Side-chain replacements in a minibinder against surfactant protein B

The target is the saposin B-type domain of rabbit pulmonary surfactant-associated protein B: ADDLCQECQDIVNILTKMTKEAIFQDTIRKFLEHECDVLPLKLLVPQCHHVLDVYFPLTITYFQSQINAKAICQHLGLCQPGS

The starting binder is a minibinder of 88 residues: NEEKKLKLRTGIAFNILMVLTRAVIYTPFIPDVIKTIREEGKKEGKSEEEIEKEIEETVGIIIEHHLKPQAISLNIIAKLVKELLKLN

Structure prediction before any mutation:
Amino acid sequence: ADDLCQECQDIVNILTKMTKEAIFQDTIRKFLEHECDVLPLKLLVPQCHHVLDVYFPLTITYFQSQINAKAICQHLGLCQPGS
Amino acid sequence: NEEKKLKLRTGIAFNILMVLTRAVIYTPFIPDVIKTIREEGKKEGKSEEEIEKEIEETVGIIIEHHLKPQAISLNIIAKLVKELLKLN
């Protein structure tokens, strides 16, 4: 139980760091850009890129401001409240 | 073991972040496409039945395209969690 709580927090802490590092942000964006580019309906590709351009930076900013390792891991049932 | 654990945790974190980011990005994409199909269909004088059929077909294609990378990332997460738990 304590092992799972600590592992969860260790993973979430790494995730938090990734949201702050430009190289990881850029890597994620490039994967998503590629996923837009290979849509089977090519007429949708510009619309896919537009949504990505608008929402990707907002998503990253939201993750940076909202991710809390203890709260997330408590919500998942891996950490006890107040531990 | 600690270097291996760090690599596993990092892979888990990256794939979780990919899953979450895809979910947030594709959430507004689908309604935006539906709106486009309705607006263009109304301009072209299509019936409601034609518009709904086009929406259903288009959204189905987008969902299929989206689900594959999500499933891959989730499967990677599951495999890495299993490996991490074996080290503990």

The site is a long, mostly helical and hydrophobic surface. The binder's first helix runs from target Ile11, Leu15 and Met18, past Phe31 and Phe56, to Val51 and Gln47. Its second helix meets the target loop at Leu39, Pro40 and Leu41, while target Glu7, Asp10 and Glu35 offer charged partners. All structures and binding outcomes here are computed, not measured. Each round alters the baseline, the best design so far, and its replacements are carried forward only if they improve on it.

The Pro28→Ile variant is predicted to be a stronger binder than the starting design, and becomes the baseline. Proline in the first helix touches target Tyr55, whereas isoleucine reaches target Val51 as well. The larger side chain probably covers this hydrophobic patch better, and removing proline may also steady the helix.

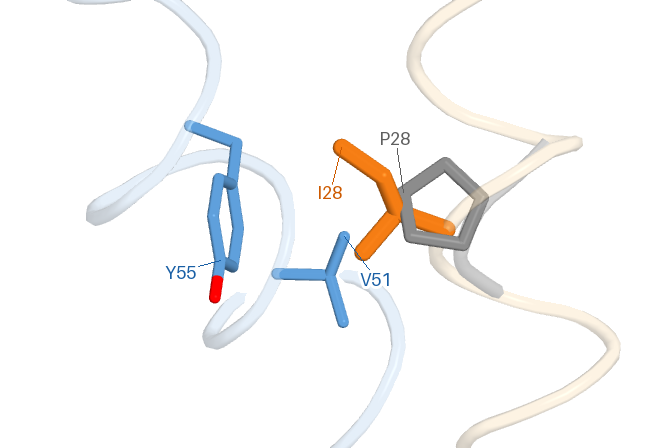
Pro28→Ile beside target Val51 and Tyr55, with the old side chain gray, the new one orange and target residues blue. These views use one predicted model apiece and draw its polar contacts as dashes; some don't hold up in repeat predictions, and the text doesn't count them.

With Ala13→Ile/Phe29→Thr/Ile61→Leu in place, predicted engagement is far worse than the baseline's. Binder Ala13 normally nestles against target Ile14, Leu15 and Met18, Phe29 against target Leu39, Gln47, Cys48 and Val51, and Ile61 against target Pro40 and Leu41. The variant cannot be placed reliably on the target. Crowding at position 13 and loss of the ring at 29 are both plausible causes.

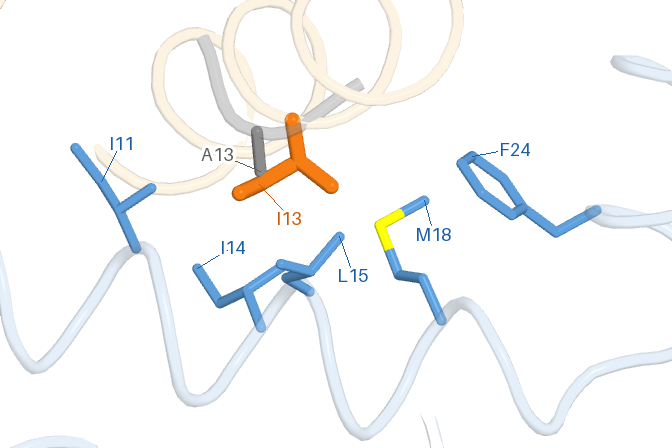
Ala13→Ile among target Ile11, Ile14, Leu15, Met18 and Phe24.

Compared with the baseline, Ala13→Leu/Phe14→Tyr/Met18→Ile produces much looser predicted binding, again without a dependable bound structure. In the baseline, binder Phe14 lies against target Met18, Thr27, Ile28 and Phe31, and binder Met18 against target Ile28, Phe31 and Leu32. An added hydroxyl or a branched chain may fit poorly there. This round and the previous one both enlarge Ala13, which suggests, without proving, that space around it is tight.

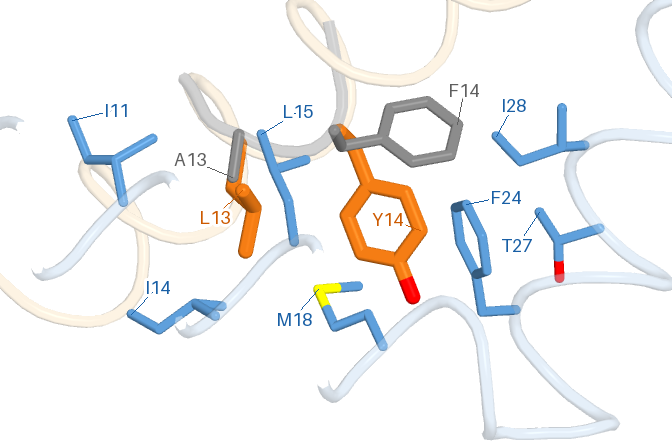
Ala13→Leu/Phe14→Tyr with target residues including Ile14, Leu15, Met18, Thr27 and Ile28.

When Leu20→Met/Ile34→Thr is applied, binding is expected to persist about unchanged. Methionine rests on target Phe63 as leucine does, an exchange of similar hydrophobic chains. Binder position 34 has no lasting contact with the target in either form.

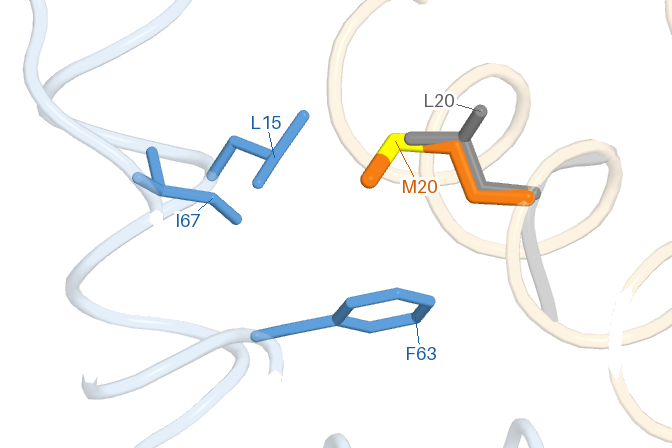
Leu20→Met near target Leu15, Phe63 and Ile67.

The Leu6→Gln/Pro69→Leu variant is modelled as engaging the target slightly more strongly, and becomes the baseline. Binder position 6 only grazes target Ile14 before and after, and Leu69 lies against target Glu35 as proline did. The contacts do not explain the gain. Leucine may suit the second helix better, but the two replacements are not tested separately.

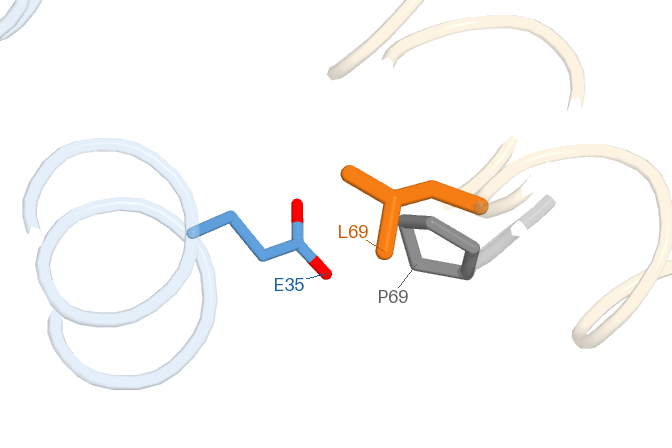
Pro69→Leu beside target Glu35.

With Lys4→Arg/Ile16→Thr/Asp32→Ser, the binder is expected to bind about as tightly as the baseline. Binder position 4 makes no stable target contact, and Thr16 still touches target Leu15. Ser32 gives up aspartate's contact with target Val51 but keeps the hydrogen bonds to target Gln47, so a negative charge seems unnecessary there.

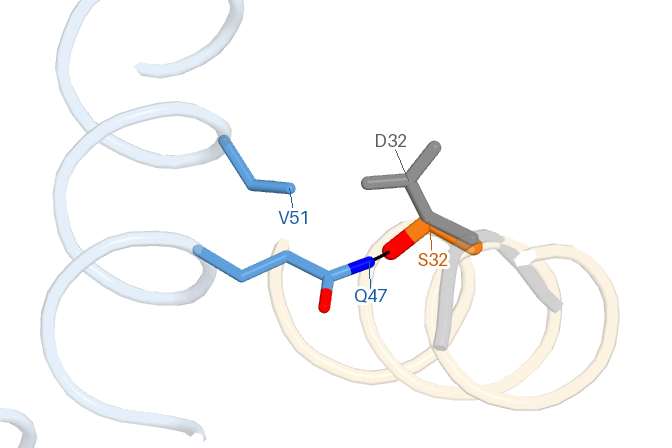
Asp32→Ser with target Gln47 and Val51.

The Leu85→Phe variant is essentially no different from the baseline in predicted binding. The ring settles against target Leu4, which leucine only brushes, while a few contacts along the binder's first helix lapse. Extra hydrophobic contact at this edge appears to bring no net benefit.

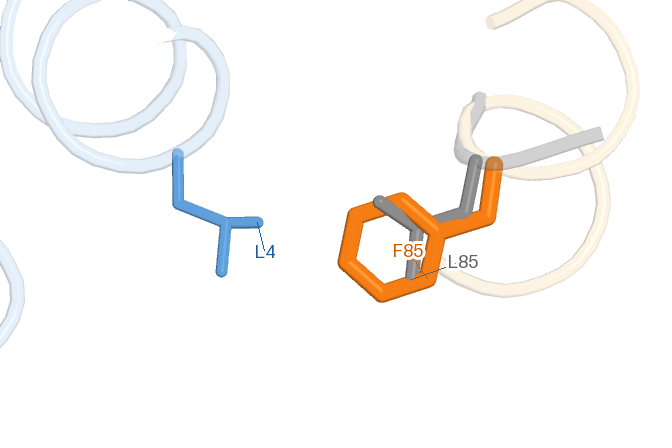
Leu85→Phe beside target Leu4.

With Gln6→Asn/Ile61→Thr in place, the target is predicted to be engaged about as well as by the baseline. Asn6 loses a marginal contact with target Ile14, and Thr61 keeps isoleucine's contacts with target Pro40 and Leu41. This loop seems to accept a smaller, more polar partner.

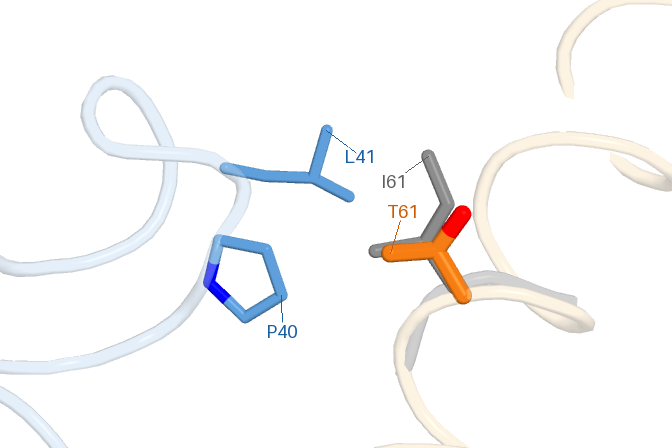
Ile61→Thr with target Pro40 and Leu41.

Thr21→Phe/Tyr26→Leu produces computed binding roughly equivalent to the baseline's. Binder Thr21 touches target Leu32 and Phe56, and phenylalanine adds target Ile28, Thr59, Ile60 and Phe63. Leu26 loses tyrosine's faint contact with target Leu39. Meanwhile binder Leu17 parts from target Phe63 and binder Arg22 from target Leu32, so the new ring may partly be taking over surface that its neighbours already covered.

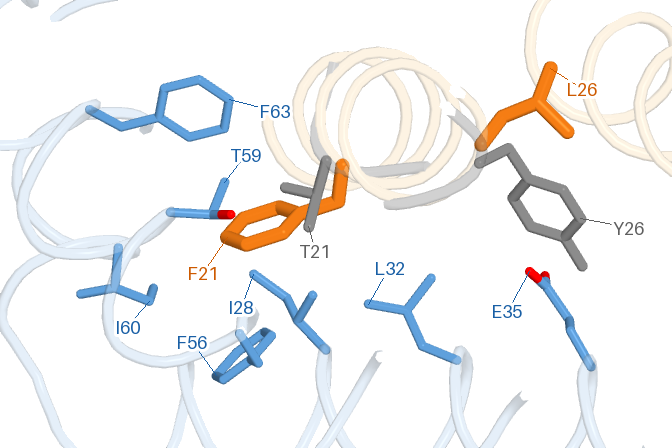
Thr21→Phe/Tyr26→Leu among target Ile28, Leu32, Glu35, Phe56, Thr59, Ile60 and Phe63.

When Ile16→Thr/Leu20→Met/Asn88→His is applied, binding is predicted to strengthen slightly, and all three replacements enter the baseline. Thr16 and Met20 retain the contacts with target Leu15 and Phe63, respectively. His88 forms a hydrogen bond to target Glu7, which Asn88 scarcely reaches in the preceding baseline. The first two replacements appeared earlier in neutral combinations, making histidine a plausible contributor, though its effect is not isolated.

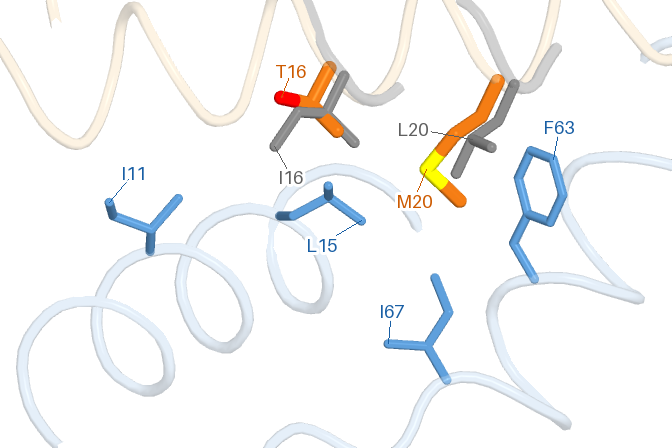
Ile16→Thr/Leu20→Met near target Ile11, Leu15, Phe63 and Ile67.

The Met20→Ile/Thr36→Asn/His65→Tyr variant is modelled as engaging the target about as strongly as the baseline does. Ile20 still meets target Phe63, and Asn36 preserves the hydrogen bond to target Gln47. Tyr65 keeps the hydrogen bond to the backbone of target Glu35 and the contacts with target Leu39 and Pro40, though not Val38. Each new side chain seems to do much the same job as the old.

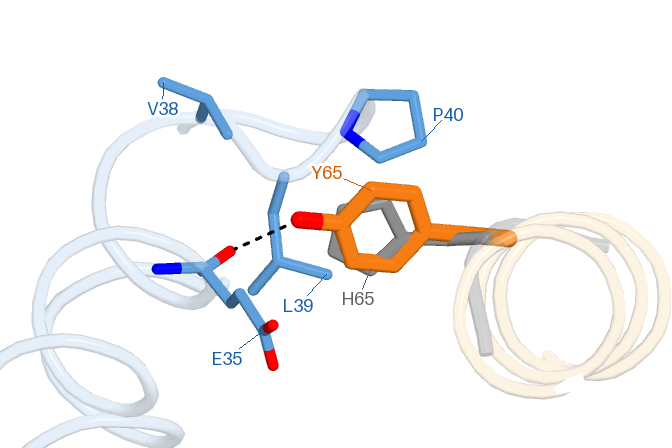
His65→Tyr with target Glu35, Val38, Leu39 and Pro40.

With Phe14→Gln/Asp32→Tyr/Ile62→Val, the binder is expected to bind less tightly. Gln14 retains target Met18 but loses the ring's contacts with target Thr27, Ile28 and Phe31. Tyr32 lies along target His50, Val51 and Tyr55 and forfeits the hydrogen bonds to target Gln47, while the shorter Val62 nearly loses target Leu44. Both the reduced hydrophobic cover and the missing hydrogen bonds could contribute.

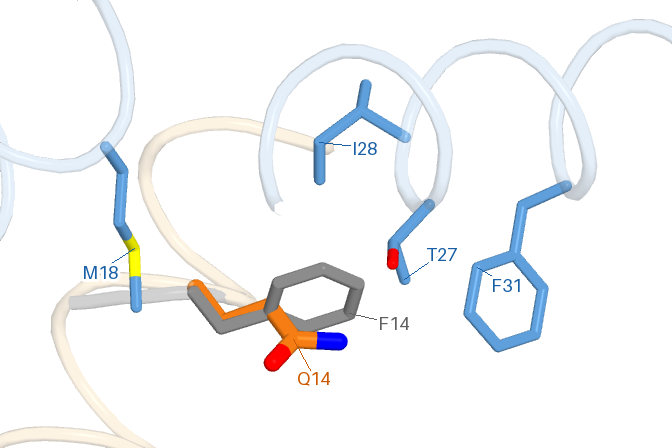
Phe14→Gln among target Met18, Thr27, Ile28 and Phe31.

The Thr16→Met/His65→Trp/Leu69→Asn variant is about level with the baseline in predicted binding. Met16 stays on target Leu15, and Asn69 on target Glu35. Trp65 covers target Glu35, Val38, Leu39 and Pro40 but lacks histidine's hydrogen bond to the target backbone. Binder His88 also loses its bond to target Glu7. Either these bonds matter little, or new packing, such as binder Met20 against target Leu15 and Ile67, compensates.

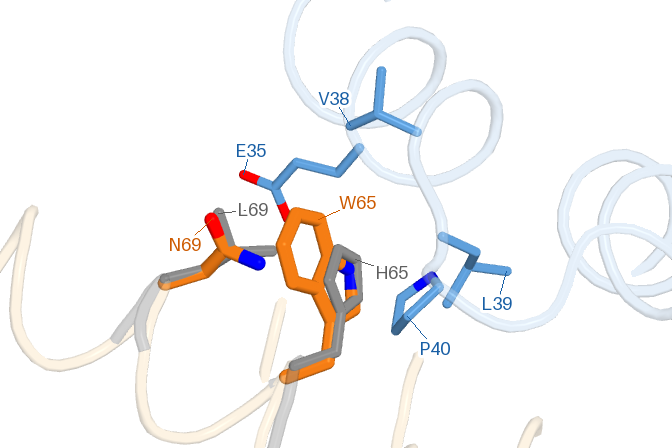
His65→Trp/Leu69→Asn with target Glu35, Val38, Leu39 and Pro40.

With Asp32→Ser alone in place, predicted engagement is about as good as the baseline's. Serine again keeps the hydrogen bonds to target Gln47 and lets go of target Val51, supporting the inference that aspartate's charge is dispensable. Elsewhere, binder His88 shifts from target Glu7 to target Asp3.

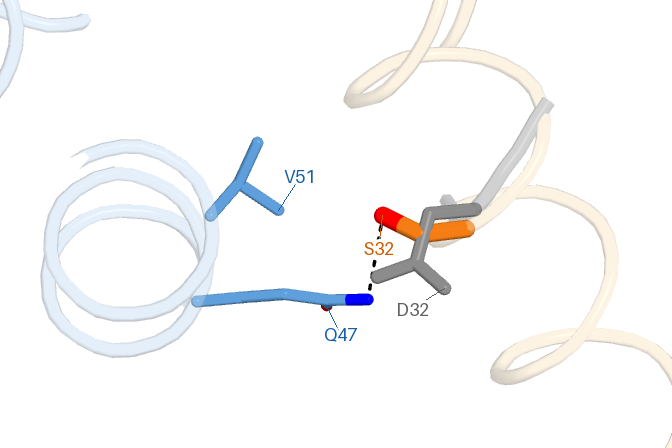
Asp32→Ser beside target Gln47 and Val51.

Compared with the baseline, Thr16→Ile/Met20→Leu/Ile28→Pro produces looser predicted binding. All three restore starting residues. Ile16 and Leu20 keep their contacts with target Leu15 and Phe63, whereas Pro28 holds target Tyr55 but loses Val51. Proline is the likeliest cause, since the opposite replacement helped by itself and positions 16 and 20 have tolerated several side chains.

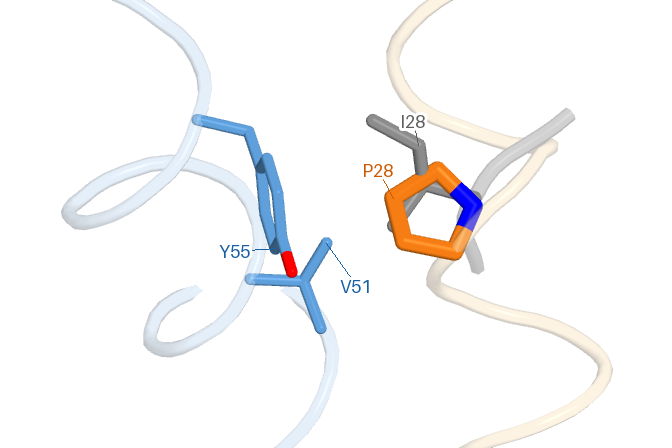
Ile28→Pro beside target Val51 and Tyr55.

The best design carries Leu6→Gln/Ile16→Thr/Leu20→Met/Pro28→Ile/Pro69→Leu/Asn88→His and is predicted, with a confidently modelled interface, to bind far better than the start. Its sequence is: NEEKKQKLRTGIAFNTLMVMTRAVIYTIFIPDVIKTIREEGKKEGKSEEEIEKEIEETVGIIIEHHLKLQAISLNIIAKLVKELLKLH

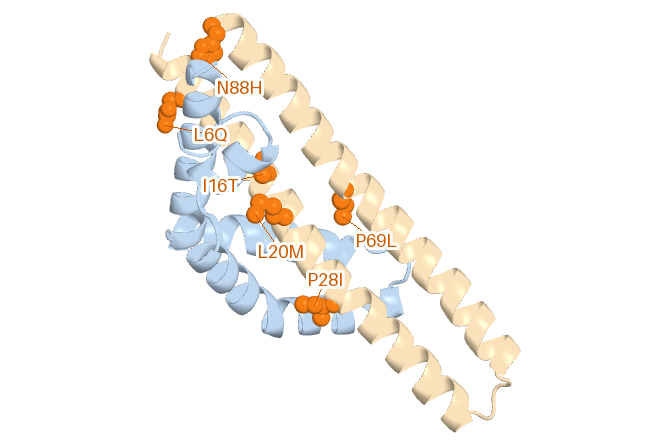
The whole final complex, with the target pale blue, the binder pale orange and side chains that differ from the start as orange spheres.

Against this target, the predictions favor a continuous, largely hydrophobic face on the binder's first helix. Ala13, Phe14, Leu17 and Met18 form one end, and Val24, Ile25, Ile28 and Phe29 the other. The best-supported preference is for isoleucine over proline at 28, facing target Val51 and Tyr55. Combined replacements also suggest keeping position 13 small, phenylalanine at 14 and 29, and enough aliphatic reach at 62 to meet target Leu44.

Around that face, the favored design offers hydrogen-bonding side chains at binder positions 32 and 36 to target Gln47, a ring at 65 to the target loop, and the unvaried Arg22 as a salt-bridge partner to target Glu35. Binder Leu69 and His88 accompany slight predicted gains, although asparagine also serves at 69, and positions 16, 20 and 61 are tolerant. Added bulk at 21 or 85 brings no evident gain. The changes to avoid are proline at 28 and, less certainly, a large residue at 13, loss of the rings at 14 or 29, and a side chain at 32 that abandons target Gln47.